# Substitutions in a minibinder against a plant purple acid phosphatase-like protein

A lone tryptophan marks the site considered here, a patch of β-strands, loops and helices on putative inactive purple acid phosphatase 27 from Mesangiospermae. The binder is a 72-residue miniprotein. All structures and effects on binding described here are computed predictions, not laboratory measurements.

Target sequence: MDEDLSSVDRSRTPWVIFIGHRPMYSSHGGILPNVDSNFVASVEPLLLNYQVDLVFFGHVHNYERTCAVYQGNCKGMPTTDKSGIDVYDNSNYTAPVHVIVGAGVFNLDNFPNKGEAWSLSRVSEFGYGKVHATRTDMLVQFVNSSSMEIRDQFRIVKGAPANKSLSLII

Starting binder: MSRVTITIYRGRDGSNVLIRHDDPDAPSVDIYIVPADSPIVERVRREYPDQRIVEVDADDVVLPVVLDRRRR

Backbone model:
Amino acid sequence: MDEDLSSVDRSRTPWVIFIGHRPMYSSHGGILPNVDSNFVASVEPLLLNYQVDLVFFGHVHNYERTCAVYQGNCKGMPTTDKSGIDVYDNSNYTAPVHVIVGAGVFNLDNFPNKGEAWSLSRVSEFGYGKVHATRTDMLVQFVNSSSMEIRDQFRIVKGAPANKSLSLII
Amino acid sequence: MSRVTITIYRGRDGSNVLIRHDDPDAPSVDIYIVPADSPIVERVRREYPDQRIVEVDADDVVLPVVLDRRRR
């Protein structure tokens, strides 16, 4: 893990996405914990230290998206653009954005522990995530796999390419 | 036909499957994050038999998103 993250050349690969199994943040709290406290203690600091932008987890059979979160606290909140889409500005990186995408075909989990400040979007539907990435912009969408409707979306942006010569249109 | 490279990353622990679509003529990349129990992976393999598909196994995938057109 640490070796993989330290080997990333951010000038060539502007975005880093981490994909794991058990979420660090979940509003679903069954009888057994869905969060592995040992994993969180060892991994969450690495995600922050290496400025991981986006984190996907499964295991919990729903969709959930957080603020830019670290150790239970929102370090960055998105702003909503004119189209109603949340935008996280990683020009000033604060923390990773966490997303659960865990429901393919079998069953759905609800959100009995809703109301935490870090939980910004919750959808209990079967679906998948889609990321469309350029050097400066990631558009992330959660798509209901039956209807093909977008049920949540957000952007993570970095740099100021439009105002500068390096916006250098690709 | 466009020569799109499709890379499939699979985690060992029931992590999500990541499907990366690289079009060498585009300044962007598409990435699909798919629950481990989804049939989408087999559908992709069946529906894109003429595309280049690269499968890798990985533990807890760290994915640098590469947009380096100079390396074609």
């Amino acid at each position: 893990m640490d070796e993989d993250l330290s080997s990333v050349d951010r000038s060539r690969t502007p975005w880093v996405i981490f994909i794991g199994h058990r979420p660090m943040y979940s509003s679903h709290g069954g009888i057994l914990p869905n969060v592995d406290s040992n994993f969180v203690a060892s991994v969450e600091p690495l995600l922050l230290n290496y400025q991981v932008d986006l984190v996907f987890f499964g295991h919990v059979h729903n969709y959930e998206r957080t603020c830019a979160v670290y150790q239970g606290n929102c370090k960055g909140m998105p702003t909503t653009d004119k189209s109603g889409i949340d935008v996280y500005d990683n020009s000033n990186y604060t923390a990773p954005v966490h997303v659960i995408v865990g429901a393919g075909v079998f069953n759905l989990d609800n959100f009995p522990n809703k109301g935490e400040a870090w939980s910004l979007s919750r959808v209990s539907e079967f679906g998948y995530g889609k990321v469309h990435a350029t050097r400066t912009d990631m558009l992330v969408q959660f798509v209901n796999s039956s209807s093909m409707e977008i049920r949540d979306q957000f952007r993570i942006v970095k740099g100021a390419p439009a105002n500068k010569s390096l916006s250098l249109i690709i | 036909m466009s020569r799109v490279t499709i890379t499939i990353y699979r985690g060992r622990d029931g992590s999500n499957v990541l499907i990366r679509h690289d079009d060498p003529d585009a300044p962007s990349v598409d990435i699909y994050i798919v629950p481990a129990d989804s049939p989408i992976v087999e559908r992709v393999r069946r529906e894109y038999p003429d595309q280049r598909i690269v499968e890798v196994d990985a533990d807890d995938v760290v994915l640098p998103v590469v947009l380096d057109r100079r390396r074609r």

Binder strand 3 pairs through its backbone with target Gly129, Val131 and Ala133, while strand 5 pairs with target Trp15, Ile17 and Ile19. Each mutant is built on, and compared with, the current lead, initially the starting binder. Substitutions always refer to the binder.

## Asp13Ser + Asp60Thr

This mutant is predicted to be tolerated, leaving the lead unchanged. Both positions lie in loops. Ser13 gives up a backbone hydrogen bond to target His21, while Thr60 rests against target Phe18 as aspartate did. Neither negative charge appears essential.

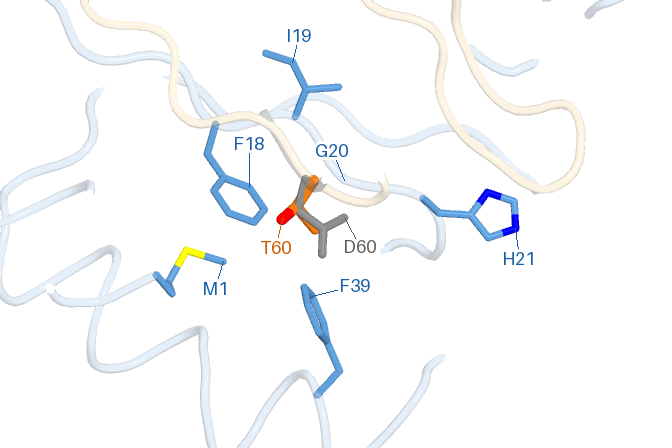
Asp60Thr near target Phe18, Ile19 and His21, with the old side chain gray, the new one orange and target residues blue. Each close-up shows one of several predicted models, with close polar atoms joined by dashes; the text goes by what most predictions agree on, which may be fewer bonds.

## Val29Ala + Arg71Tyr

No appreciable change in affinity is expected, and the pair is set aside. Ala29 in strand 3 keeps the backbone hydrogen bond to target Ala133, which needs no particular side chain. In the tail, Tyr71 settles against target Arg135 where arginine had no stable partner, but binder Asp13 loses its bond to target His21.

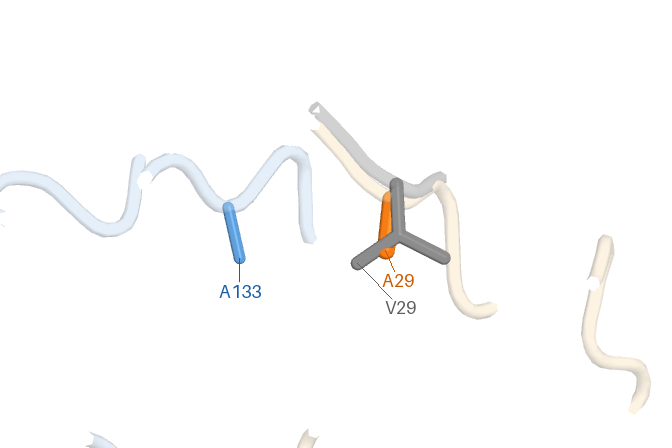
Val29Ala beside target Ala133.

## Ser15Met + Leu63Met

The two methionines are predicted to be tolerated and are not retained. In strand 2, Met15 lies against target Gly20 and His21, which serine only grazed. Met63 preserves strand 5's backbone bond to target Ile17. The added packing brings no evident benefit.

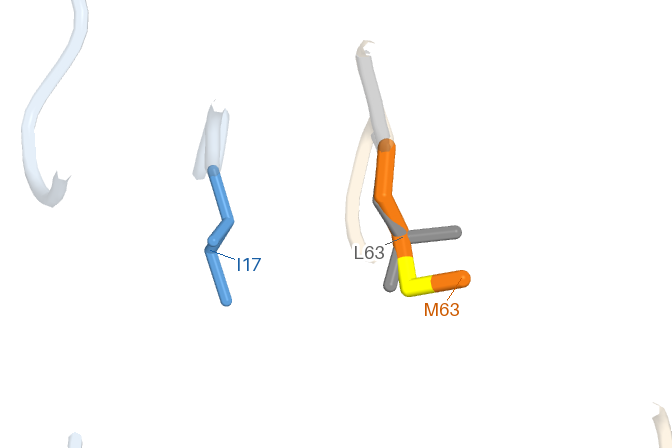
Leu63Met beside target Ile17.

## Val65Gln + Arg71Gln

Predicted affinity is essentially unchanged, so the lead stands. Val65 in strand 5 bonds to the backbone of target Trp15 and packs against Trp15 and Ile17; polar Gln65 exchanges all this for contact with target Thr13. Binder Val66 switches from Thr13 to Trp15, perhaps compensating. Position 71 remains unengaged.

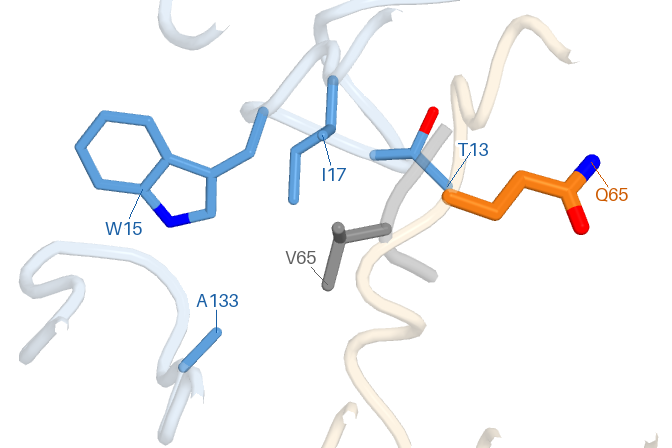
Val65Gln with target Thr13, Trp15, Ile17 and Ala133.

## Tyr32Phe + Pro64Ala

This pair is predicted to be neutral and is not adopted. Phe32 in strand 3 still lies against target Tyr128 and Lys130, suggesting that the hydroxyl is dispensable. In strand 5, the smaller Ala64 keeps proline's contact with target Val8 but no longer reaches Thr13.

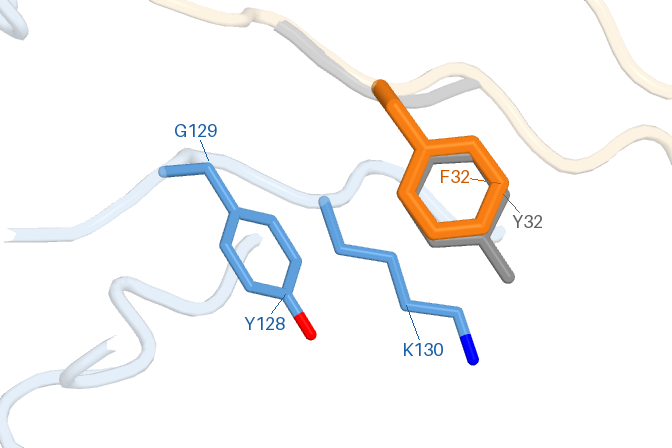
Tyr32Phe with target Tyr128, Gly129 and Lys130.

## Gly14Asp + Arg69Thr

The model rates these substitutions as tolerated, and the lead is unchanged. In strand 2, Gly14 offers target His21 only a backbone hydrogen bond, whereas Asp14 bonds to target His21 and His59. Carboxylates suit histidine partners, but the loss of neighboring Asp13's bond may offset the gain. Tail position 69 has no lasting contact in either form.

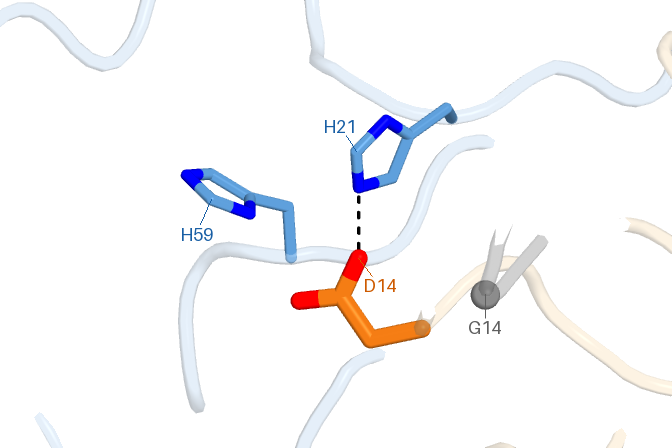
Gly14Asp with target His21 and His59.

## Ser28Ile + Val61Met

This mutant is expected to reduce affinity and is discarded. Loop residue Ile28 packs against target His132, which serine scarcely reached. Met61 keeps strand 5's backbone bond to target Ile19 but loses valine's side-chain packing there, and binder Val62 leaves target Phe18. Flexible methionine may fit poorly, although Ile28 could also be responsible.

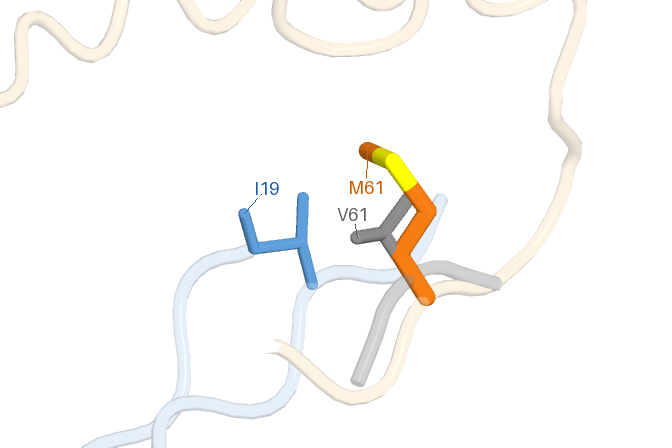
Val61Met beside target Ile19.

## Asp30Glu + Asp68His

Little effect on binding is predicted, and neither substitution is kept. The longer Glu30 in strand 3 loses aspartate's hydrogen bond to target His132, and binder Asp13 loses its bond to target His21. Both bonds therefore seem expendable. Tail position 68 finds no stable partner before or after.

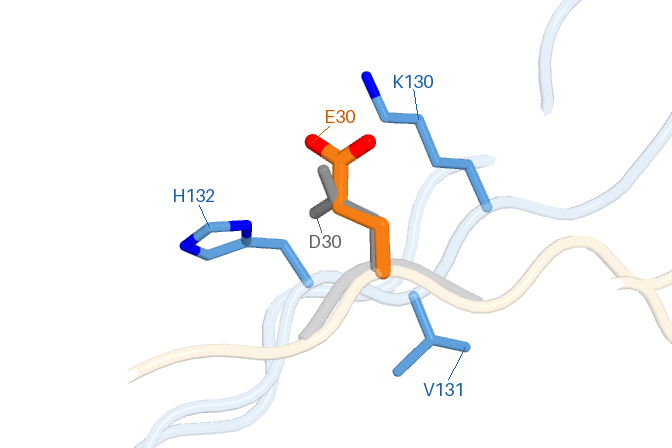
Asp30Glu with target Lys130, Val131 and His132.

## Tyr32Trp + Val61Phe

This combination is predicted to be advantageous and becomes the current lead. Trp32 keeps contact with target Lys130 but not Tyr128. Phe61 retains both the backbone bond and the packing with target Ile19, and its rigid ring may cover that hydrophobic side chain better than valine does. Farther along, binder Leu67 gains a backbone bond to target Arg12 and contact with Pro14, while contacts with target Phe18 and Phe106 lapse elsewhere. This mutant alone cannot apportion the credit.

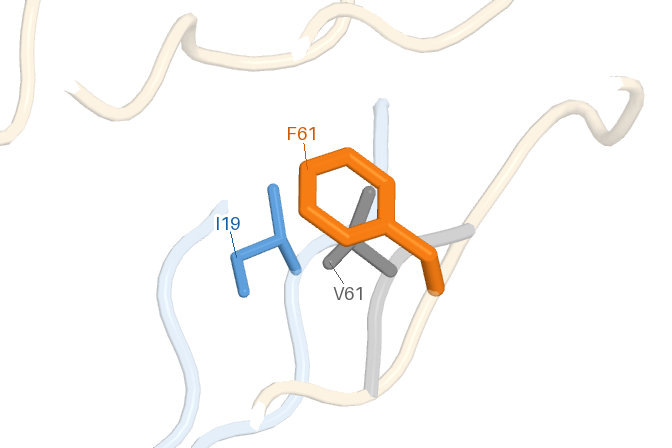
Val61Phe beside target Ile19.

## Ile40Val + Phe61Val

Affinity is expected to fall, so the current lead stays. Val40 in helix 1 still touches target Tyr128, and Val61 still bonds to and packs against target Ile19. However, binder Leu67 loses its new contacts, and Ile33 no longer packs against target Gly129. The smaller side chains may seat the binder less snugly.

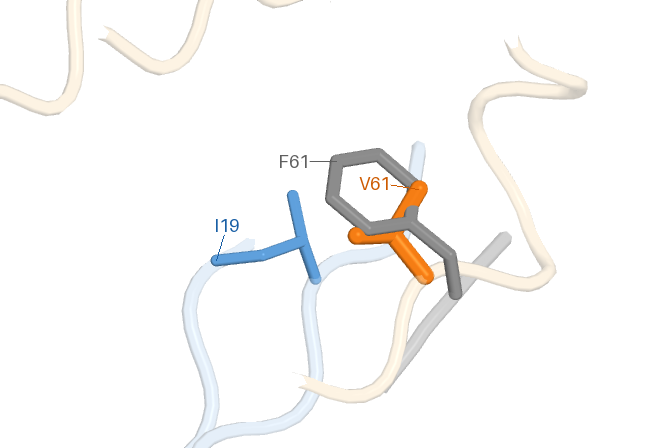
Phe61Val beside target Ile19, in the mutant carrying Ile40Val.

## Phe61Val + Arg69Asp

This mutant is predicted to be damaging and is dropped. Position 61 keeps the same kinds of contact with target Ile19, and position 69 remains free, so the contacts offer no explanation. Both mutants that restore valine fare worse, which points to a benefit from Phe61, although each carries another substitution.

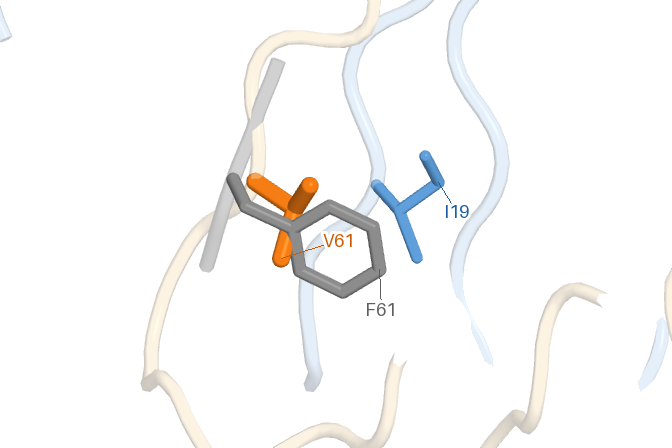
Phe61Val beside target Ile19, in the mutant carrying Arg69Asp.

## Leu18Val + Val34Arg

Reduced affinity is predicted, and the pair is rejected. The shorter Val18 in strand 2 hardly reaches target Ile19, against which leucine packed. Arg34 in strand 3 makes fuller contact with target Tyr128 than valine did, but binder Asn16 and Pro35 both lose hold of target Val101. Either substitution might disturb the fit.

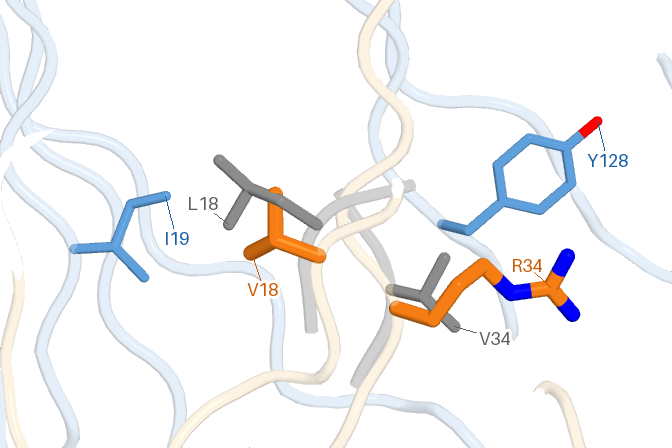
Val34Arg and Leu18Val with target Ile19 and Tyr128.

## Pro39Glu + Leu67Lys

These substitutions are predicted to be damaging, and the current lead remains. In helix 1, Glu39 loses proline's marginal contact with target Val105. Loop residue Leu67 bonds to the backbone of target Arg12 and packs against Pro14, Thr134 and Arg135, whereas Lys67 merely brushes Arg135. A positive charge near these arginines, replacing hydrophobic packing, is a plausible cause.

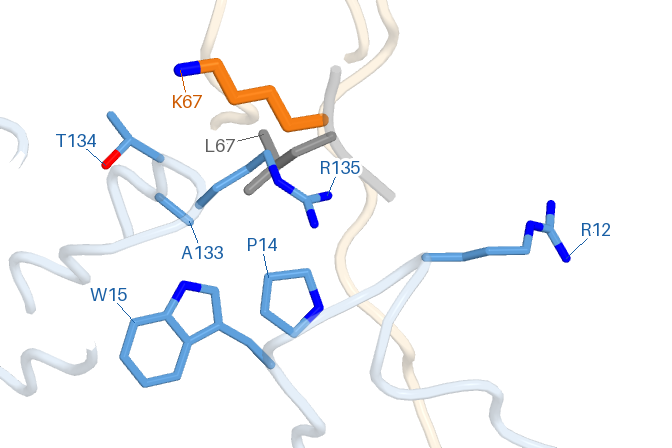
Leu67Lys with target Arg12, Pro14, Thr134 and Arg135.

## Ile33Asp + Pro35Phe

This mutant is expected to reduce affinity severely and is discarded. Ile33 in strand 3 packs against target Phe56 and bonds to the backbone of Gly129, while loop residue Pro35 nestles against target Val101 through Gly104 and Tyr128. After substitution the binder shifts: Asp33 bonds to target His21 and His59, and Phe35 meets target His61 and Val105. Binder Val29 also loses its pairing with target Ala133. Charge at a hydrophobic position, bulk in a tight one, or both probably dislodge the strand.

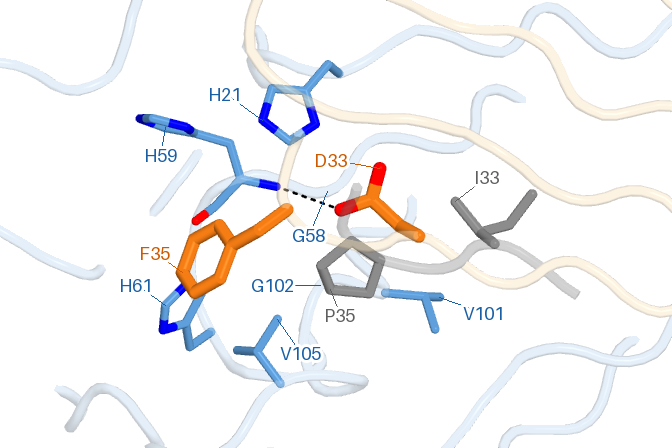
Pro35Phe and Ile33Asp near target His21, His59, His61 and Val105, with the old binder superimposed on the new pose.

## Asn16Gln + Arg70Glu

This pair is expected to enhance affinity and becomes the current lead. Gln16 in strand 2 gives up asparagine's hydrogen bond to the backbone of target Val101, and tail position 70 has no stable contact either way. Elsewhere, binder Val17 replaces Leu18 against target Ile19, Ile40 reaches target Met148, and Leu63 packs against target Ile17. The gain may reflect this repacking or a less positive tail, but the substituted residues' own contacts do not explain it.

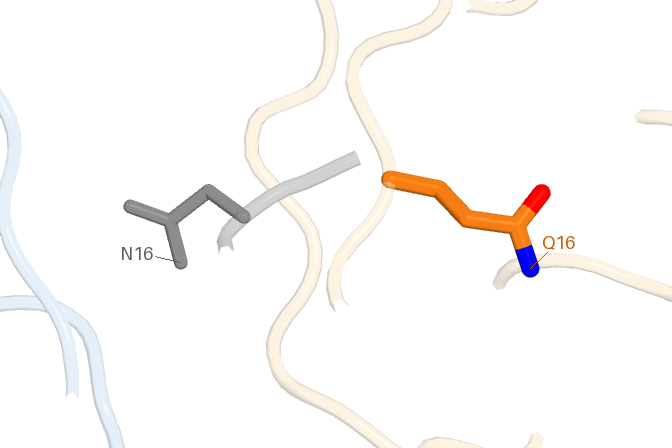
Asn16Gln, with the old binder superimposed on the new pose and no target residue near enough to be drawn.

## The resulting design

The best design carries Asn16Gln + Tyr32Trp + Val61Phe + Arg70Glu. Its interface is modelled with confidence, and it is predicted to bind far better than the starting binder.

Final binder: MSRVTITIYRGRDGSQVLIRHDDPDAPSVDIWIVPADSPIVERVRREYPDQRIVEVDADDFVLPVVLDRERR

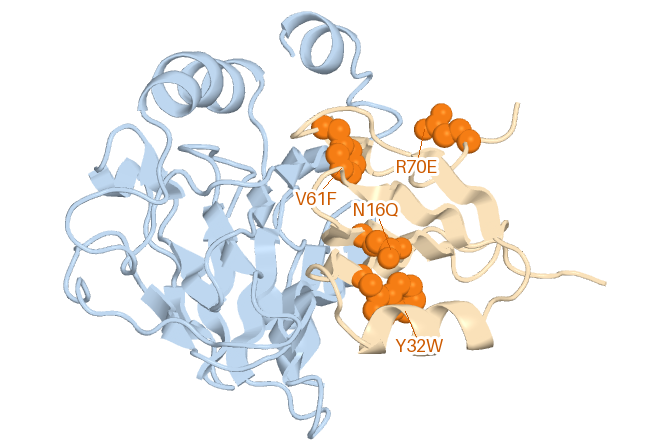
The final complex, with the target pale blue, the binder pale orange and side chains that differ from the start as orange spheres.

## What this target asks of a binder

The predictions favor backbone pairing on both sides of the site: binder positions 29, 31 and 33 with target Ala133, Val131 and Gly129, and positions 61, 63 and 65 with target Ile19, Ile17 and Trp15. Around this framework they favor hydrophobic Ile33 against target Phe56, compact Pro35 beside target Val101 through Gly104, Phe61 on target Ile19, and Leu67 by target Pro14. Position 32 accepts each aromatic side chain tried against target Lys130.

Hydrogen bonds to the target histidines appear optional, and positions 29, 64 and 65 allow some variation. Because substitutions come in pairs, the cautions are inferences: above all, avoid charge at 33 together with bulk at 35, and be wary of lysine at 67 and of replacing Phe61 with valine or methionine.